The target is a DUF1330 domain-containing protein from the PVC group.

Target sequence: MGGIDIAQYRGDNFKGLGYPPLKTWEDKRGGEALAAYILVRVELTDPEQYKKYTQETPAVIAQYGGKFIVRGGPIENMEGPEETARIVILEFPTMDDAKRFYHSEEYQRVRLLREGAAQVQLFAIDGYKG

Starting nanobody, numbered sequentially along the chain: QVQLQESGGGLVQAGGSLRLTCALSERDLDVDYLGWFRQPPGKEREFVASLYWGNDYTHYTDSVKGRFTISRDNAENTLYLQMNSLKTEDTAVYYCAAGWRWALFLKGKPDYWGQGTQVTVSS

Predicted structure:
């Protein structure tokens, strides 16, 4: 057993486990897996529709091990142009978790709720091992 | 749809107190900010106080610091503005407001407005 056993990870009686051992083991960033962050800048254009999105996202984020560490909090501008967007920062246990969240059927369905209701910039960044 | 309804306005003498109440719709709000604005006679609507839903951080315009207190009651879906040591310059229509963006909230561009309640402070 050279790789991750998906059945053991989920605690289910999972059959047909295939794992890509080289890809899994090659996805190391300085040793142990590091936390990853999804940063989001939001400029709403339809508050009522956007509300529907925000009501659904906490459950999907939590399902993939994510948590809010910043959720629209007050901004103190220190240098440069004023930041006027709503800022969200999510922390995930790993970059793979962040990617699974974003590409999941659950999130992609919820994502459609914000189509046309906000302009969004969203990206994932690896954590720093300091 | 989010609905905001103010109450508690009225006539009060300078030095007195009033408590404004903003009832939110029975649907829980999932906005980041709640707050109060006011429009004095013949002037533009101006920021008074705000509350960040995530950790109850509060912010006040300088002219009301130490006299006004914003607070909320999650069980009742209610926002309050306790106004003490009222001055004649506090006379205005007071509006409850809600929104998601800090910078726009402070600039008088929240996403939702209430209907307003008149506060008149007599000398």

Every structure and binding outcome described here is a computational prediction, not a measurement.

What does L29F+W102Y+A103R do to the starting nanobody? It is predicted to boost binding, and becomes the working design. In CDR3, Ala103 touched only the target's Thr84, whereas the long, positive arginine also forms a salt bridge with Glu82 and hydrogen-bonds to the Ile75 backbone. Tyr102 still rests against the target's Pro74 and Ile75, though without tryptophan's hydrogen bond, and position 29 makes no lasting contact either way. Arg103 is the likeliest contributor, but no swap is tested alone.

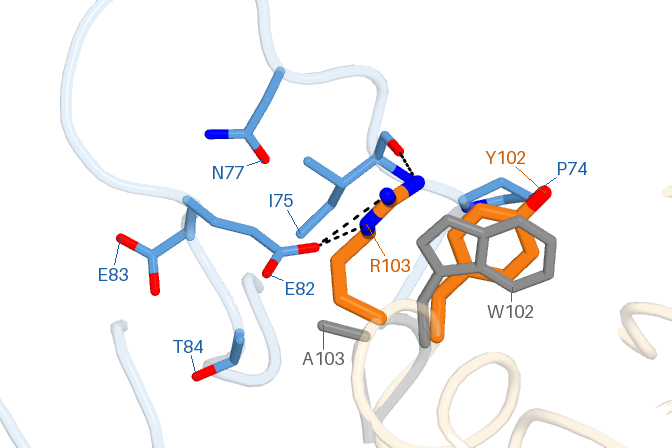
A103R and W102Y near the target's Pro74, Ile75, Glu82 and Thr84, with old side chains gray, new ones orange and target residues blue. The close-ups each come from a single predicted structure, whose polar contacts are dashed; the text counts only contacts that most of the models share.

How does W100E+R101I+L104S+Y112W fare? Predicted binding diminishes sharply, so the working design stands. The binder's Trp100 lay against the target's Leu44, Tyr50, Lys51, Thr54 and Arg86, and glutamate keeps only Leu44. Ile101 gives up the target's Ala85 and Arg86, and Ser104 lets go of Thr84, although Trp112 adds Lys51. Replacing a broad ring with a small charged group at 100 probably costs much of the fit.

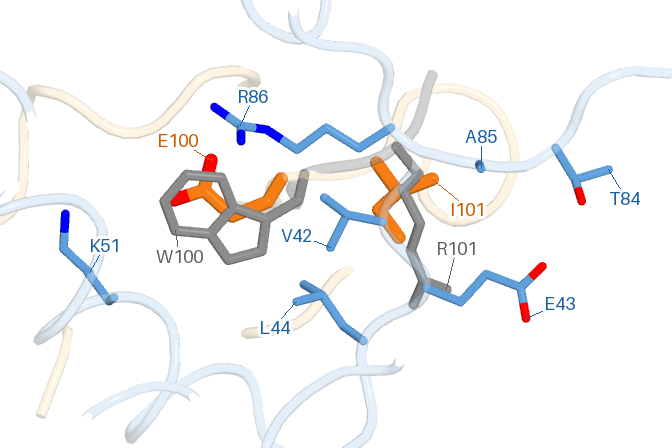
W100E and R101I beside the target's Leu44, Lys51, Ala85 and Arg86.

What happens with Y52M+R101P+L104V+K107T? These swaps are predicted to diminish binding greatly and are dropped. No reliable bound arrangement emerges, so only the old contacts can guide us. In CDR2, Tyr52 hydrogen-bonded to the target's Arg71 backbone and covered Gly72 to Pro74, a job for which methionine lacks both ring and hydroxyl. Proline may also distort CDR3, and threonine cannot reproduce Lys107's salt bridge to the target's Glu82.

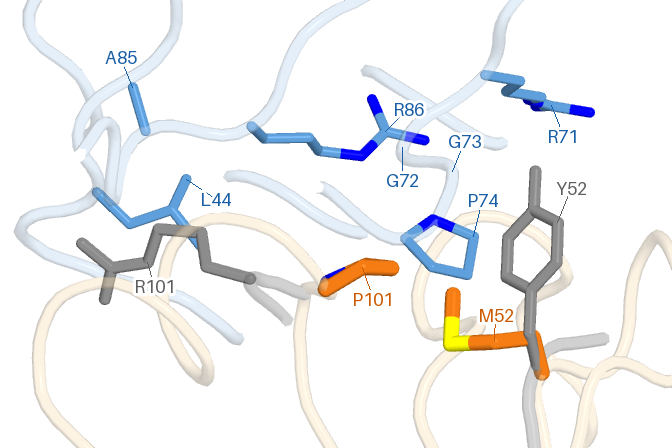
R101P and Y52M, laid onto the earlier pose, near the target's Leu44, Arg71, Pro74 and Arg86.

And W100L+R101S+L104R? A large drop in binding is predicted, and the working design stays. Leu100 touches the target's Leu44 and hydrogen-bonds through its backbone to Arg86, but misses the helix residues Tyr50, Lys51 and Thr54. Ser101 finds no stable partner, and Arg104 trades the target's Thr84 for glancing contacts. The result suggests that a hydrophobic side chain at 100 also needs breadth.

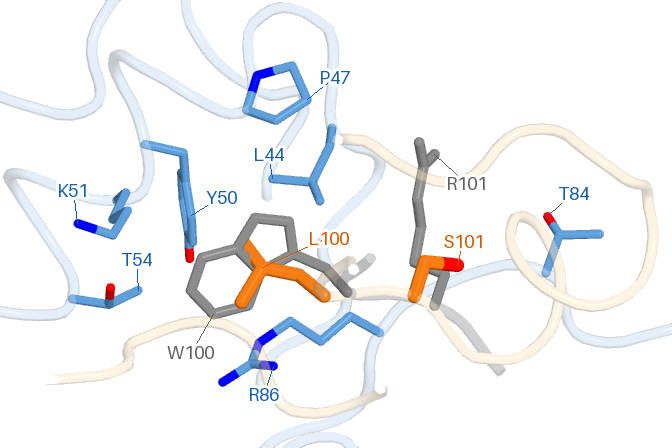
W100L and R101S with the target's Leu44, Tyr50, Lys51, Thr54 and Arg86.

What comes of E26F+Y57M+R101S+D111F? The combination is predicted to diminish binding substantially and is set aside. Phe111 adds the target's Lys51 to an existing Pro47 contact, but the nanobody shifts and its Gln1 and Val2 lose their hold on that helix. Met57 only grazes the target's Pro74, Ser101 only grazes Leu44, and Phe26 stays unengaged. The bulkier ring at 111 may be what displaces the binder.

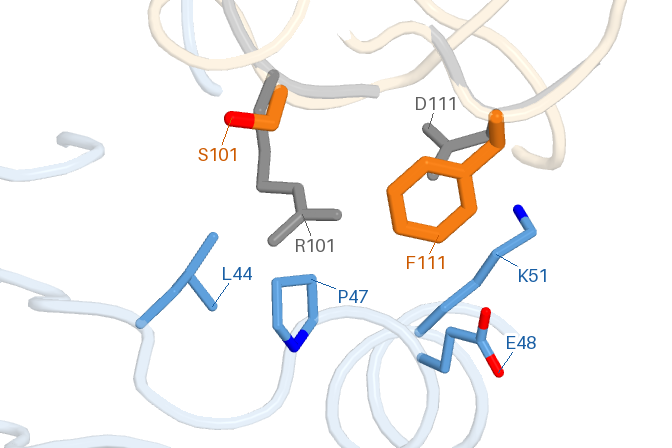
R101S and D111F near the target's Leu44, Pro47, Glu48 and Lys51, with the old binder laid onto the new pose.

Where does Y33H+D56G+R101S+K107G lead? To a predicted boost in binding, making this the working design. In CDR1, the smaller His33 keeps tyrosine's hydrogen bond to the target's Gly72 backbone and its contact with Pro74. Ser101 now hydrogen-bonds to the target's Thr84 backbone, and replacing arginine takes a positive charge away from Arg86, which may help. Gly107 surrenders a salt bridge to Glu82, but the binder's Arg103 keeps its own. Position 56 has no steady contact before or after. R101S also appeared in two poorer designs, so its companions evidently matter.

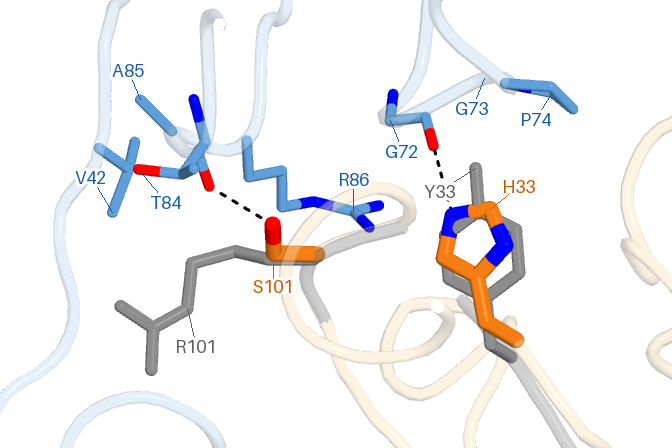
R101S and Y33H beside the target's Gly72, Pro74, Thr84 and Arg86.

What is the effect of Y57L+L104I? Binding is predicted to diminish steeply, and neither swap is kept. Leu57 still meets the target's Pro74, but Ile104 loses Thr84. The binder's Ser101 and Arg103 also lose their hydrogen bonds to the target backbone. Isoleucine branches close to the main chain and might unsettle CDR3, though losing the ring at 57 could matter too.

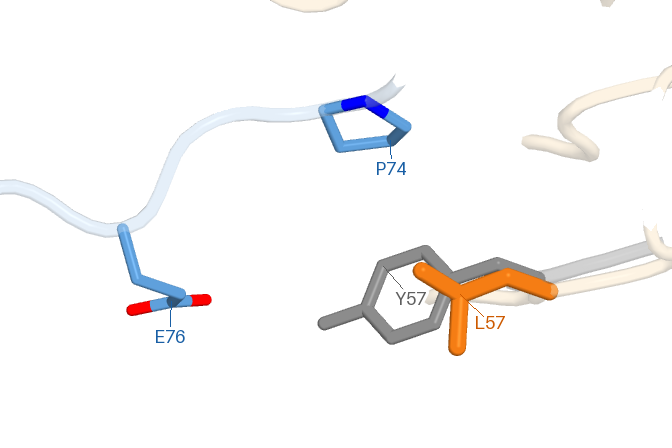
Y57L next to the target's Pro74 and Glu76.

How about V31D+Y52M+R103Y? The prediction is for greatly diminished binding, with no trustworthy placement of the nanobody, so the swaps are discarded. Val31 had only brushed the target's Lys51. More plausibly, the damage comes from removing Tyr52's bond to the Arg71 backbone and Arg103's charge pairing with Glu82. Both designs carrying Met52 lack a clear pose, although each has other swaps.

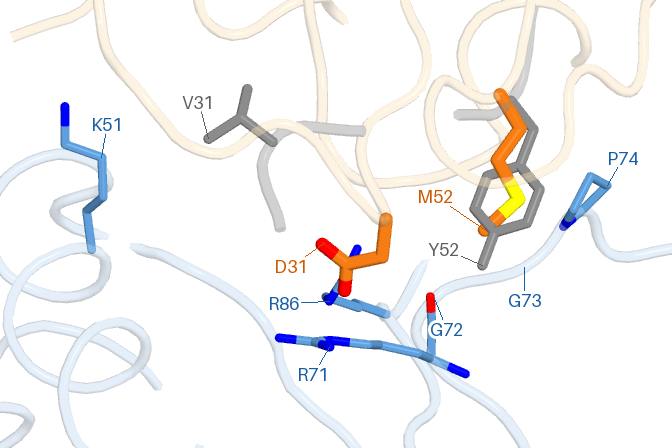
Y52M and V31D, laid onto the earlier pose, near the target's Lys51, Arg71, Gly72 and Pro74.

What does H33Y+W100L+S101N bring? Sharply diminished binding is predicted, leaving the working design unchanged. Tyr33 regains a hydrogen bond to the target's Gly73, and Asn101 preserves the one to Thr84. Leu100, however, again falls short of the target's Tyr50, Lys51 and Thr54, making the missing tryptophan the leading suspect.

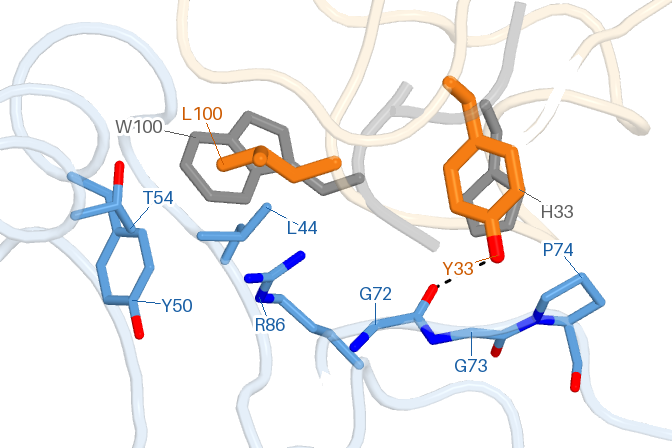
W100L and H33Y with the target's Leu44, Tyr50, Thr54, Gly72 and Pro74.

How does H33Y+R103A turn out? This pair is predicted to diminish binding heavily and is not adopted. Tyr33 bonds to the target's Gly72 and Gly73 as before, but Ala103 retains only Thr84, abandoning Ile75, Glu82 and Glu83. The binder's Tyr102 and Leu104 lose contacts too, hinting that arginine helps seat the surrounding loop.

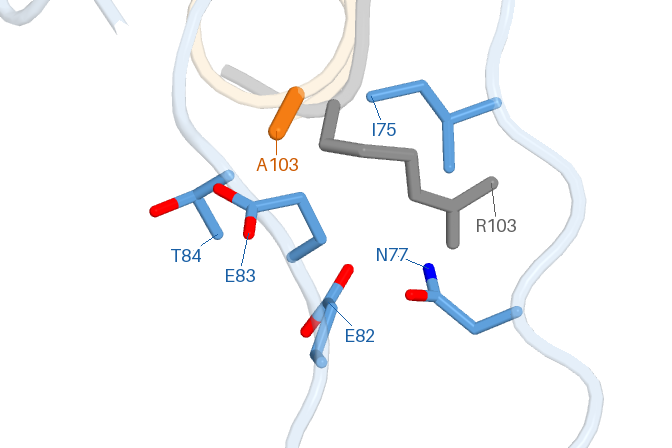
R103A facing the target's Ile75, Glu82, Glu83 and Thr84.

What follows from Y57F+Y102S? Predicted binding is much diminished, and the working design holds. Phe57 lacks only tyrosine's hydroxyl yet drifts off the target's Pro74, while the short Ser102 keeps Pro74 but cannot reach Ile75. The salt bridge from the binder's Asp32 to Arg86 disappears, as do the hydrogen bonds from Ser101 and Arg103. A new pairing of the binder's Asp28 with Lys51 apparently cannot compensate.

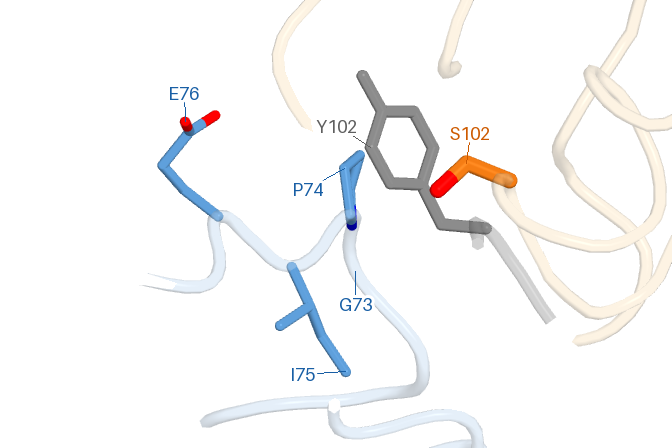
Y102S beside the target's Pro74 and Ile75.

And with H33Y+Y102W+R103A? Binding is predicted to diminish markedly, so these swaps are left behind. This is the earlier H33Y+R103A design with tryptophan added at 102, where it hydrogen-bonds to the target's Ile75 backbone in place of Arg103. Ala103 again touches only Thr84. Restoring that bond seems insufficient without arginine's charge and reach, though Tyr33 may share the responsibility.

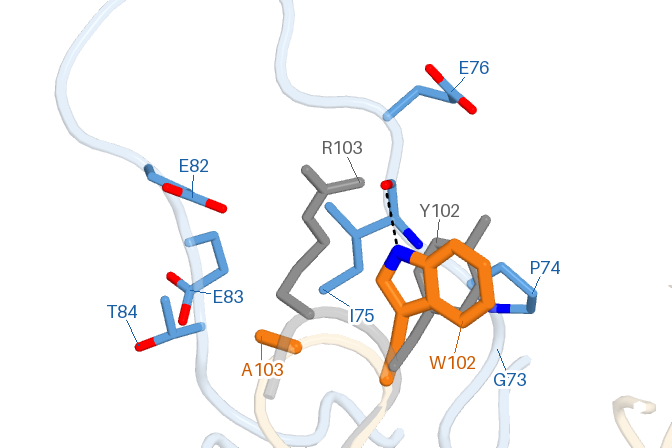
R103A and Y102W near the target's Pro74, Ile75, Glu82 and Thr84.

What changes with L104R+Y112W? The swaps are predicted to boost binding and join the working design. At the end of CDR3, Trp112 keeps tyrosine's hydrogen bond to the target's Glu48 and extends its larger ring over Pro47. The binder's Val2 settles against Glu48 and Lys51, and its Asp30 switches from Arg71 to Lys51. Arg104 makes only faint contact with Thr84, so a closer fit to the helix is the more apparent explanation. Each swap appeared earlier in a poorer design that also lacked Trp100.

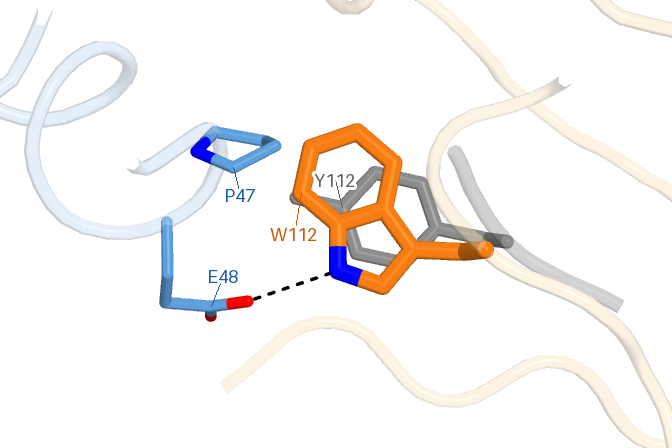
Y112W against the target's Pro47 and Glu48.

What about Y52W+Y102L+R103K? This set is predicted to diminish binding severely and is not retained. Trp52 covers the target's Gly72 to Pro74 but loses the hydrogen bond to Arg71, and Leu102 loses Ile75. Lys103 preserves the Glu82 salt bridge but none of arginine's other contacts. Similar side chains thus seem to do only part of each job.

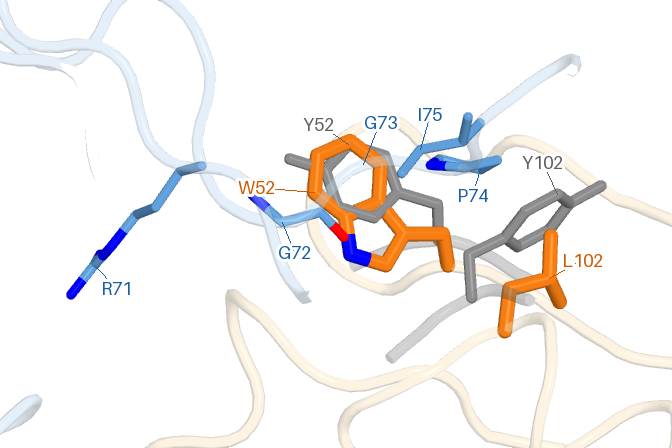
Y52W and Y102L along the target's Arg71 to Ile75.

What results from H33M+R103S? The model predicts strongly diminished binding, and both swaps are dropped. Met33 keeps neither histidine's hydrogen bond to the target's Gly72 nor its contact with Pro74. Ser103, like alanine, reaches only Thr84. Both losses plausibly contribute.

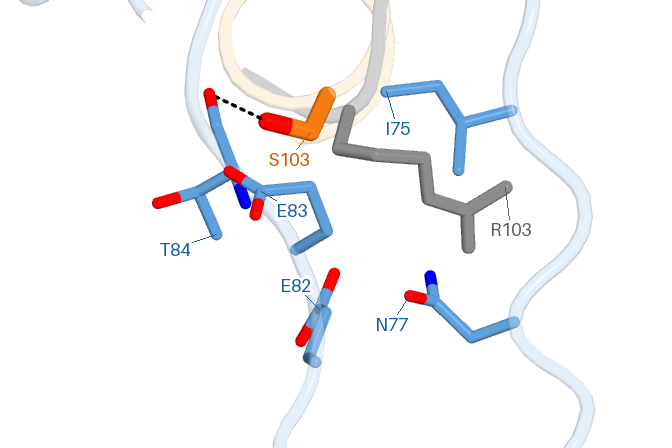
R103S near the target's Ile75, Glu82, Glu83 and Thr84.

Which design comes out best overall? The one carrying L29F+Y33H+D56G+R101S+W102Y+A103R+L104R+K107G+Y112W, which has a confidently modelled interface and is predicted to bind far better than the starting nanobody.

Its sequence is: QVQLQESGGGLVQAGGSLRLTCALSERDFDVDHLGWFRQPPGKEREFVASLYWGNGYTHYTDSVKGRFTISRDNAENTLYLQMNSLKTEDTAVYYCAAGWSYRRFLGGKPDWWGQGTQVTVSS

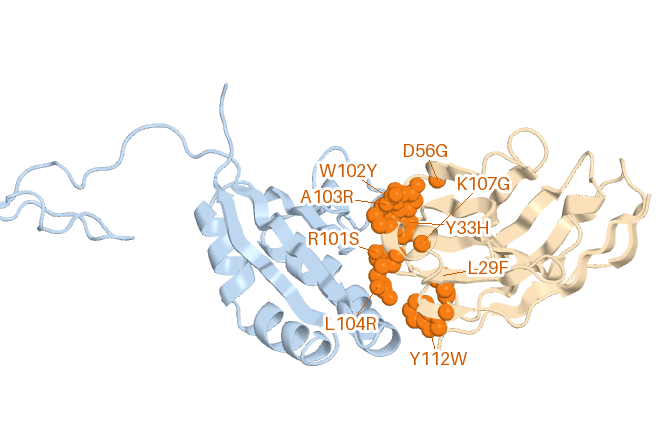
The final complex, with the target pale blue, the binder pale orange and side chains that differ from the start as orange spheres.

So what does this target want from a binder? The predictions favor tryptophan at binder position 100, spanning the target's Leu44, Arg86 and the helix from Pro47 to Thr54, with another at 112 against Pro47 and Glu48. At 103 they favor arginine, which pairs with Glu82 while bonding to the Ile75 backbone. The target's loop around Pro74 suits rings: His33, Tyr52, Tyr57 and Tyr102, the first two also hydrogen-bonding to its backbone. A small polar Ser101 can bond to Thr84, while the binder's Asp30 and Asp32 complement the target's Lys51 and Arg86.

The predictions disfavor shrinking Trp100, replacing Arg103 even with lysine, and exchanging the tyrosines at 52, 57 or 102 for non-aromatic side chains. Because the swaps always came in groups, these preferences remain inferences, best supported where several designs agree, as at 100 and 103.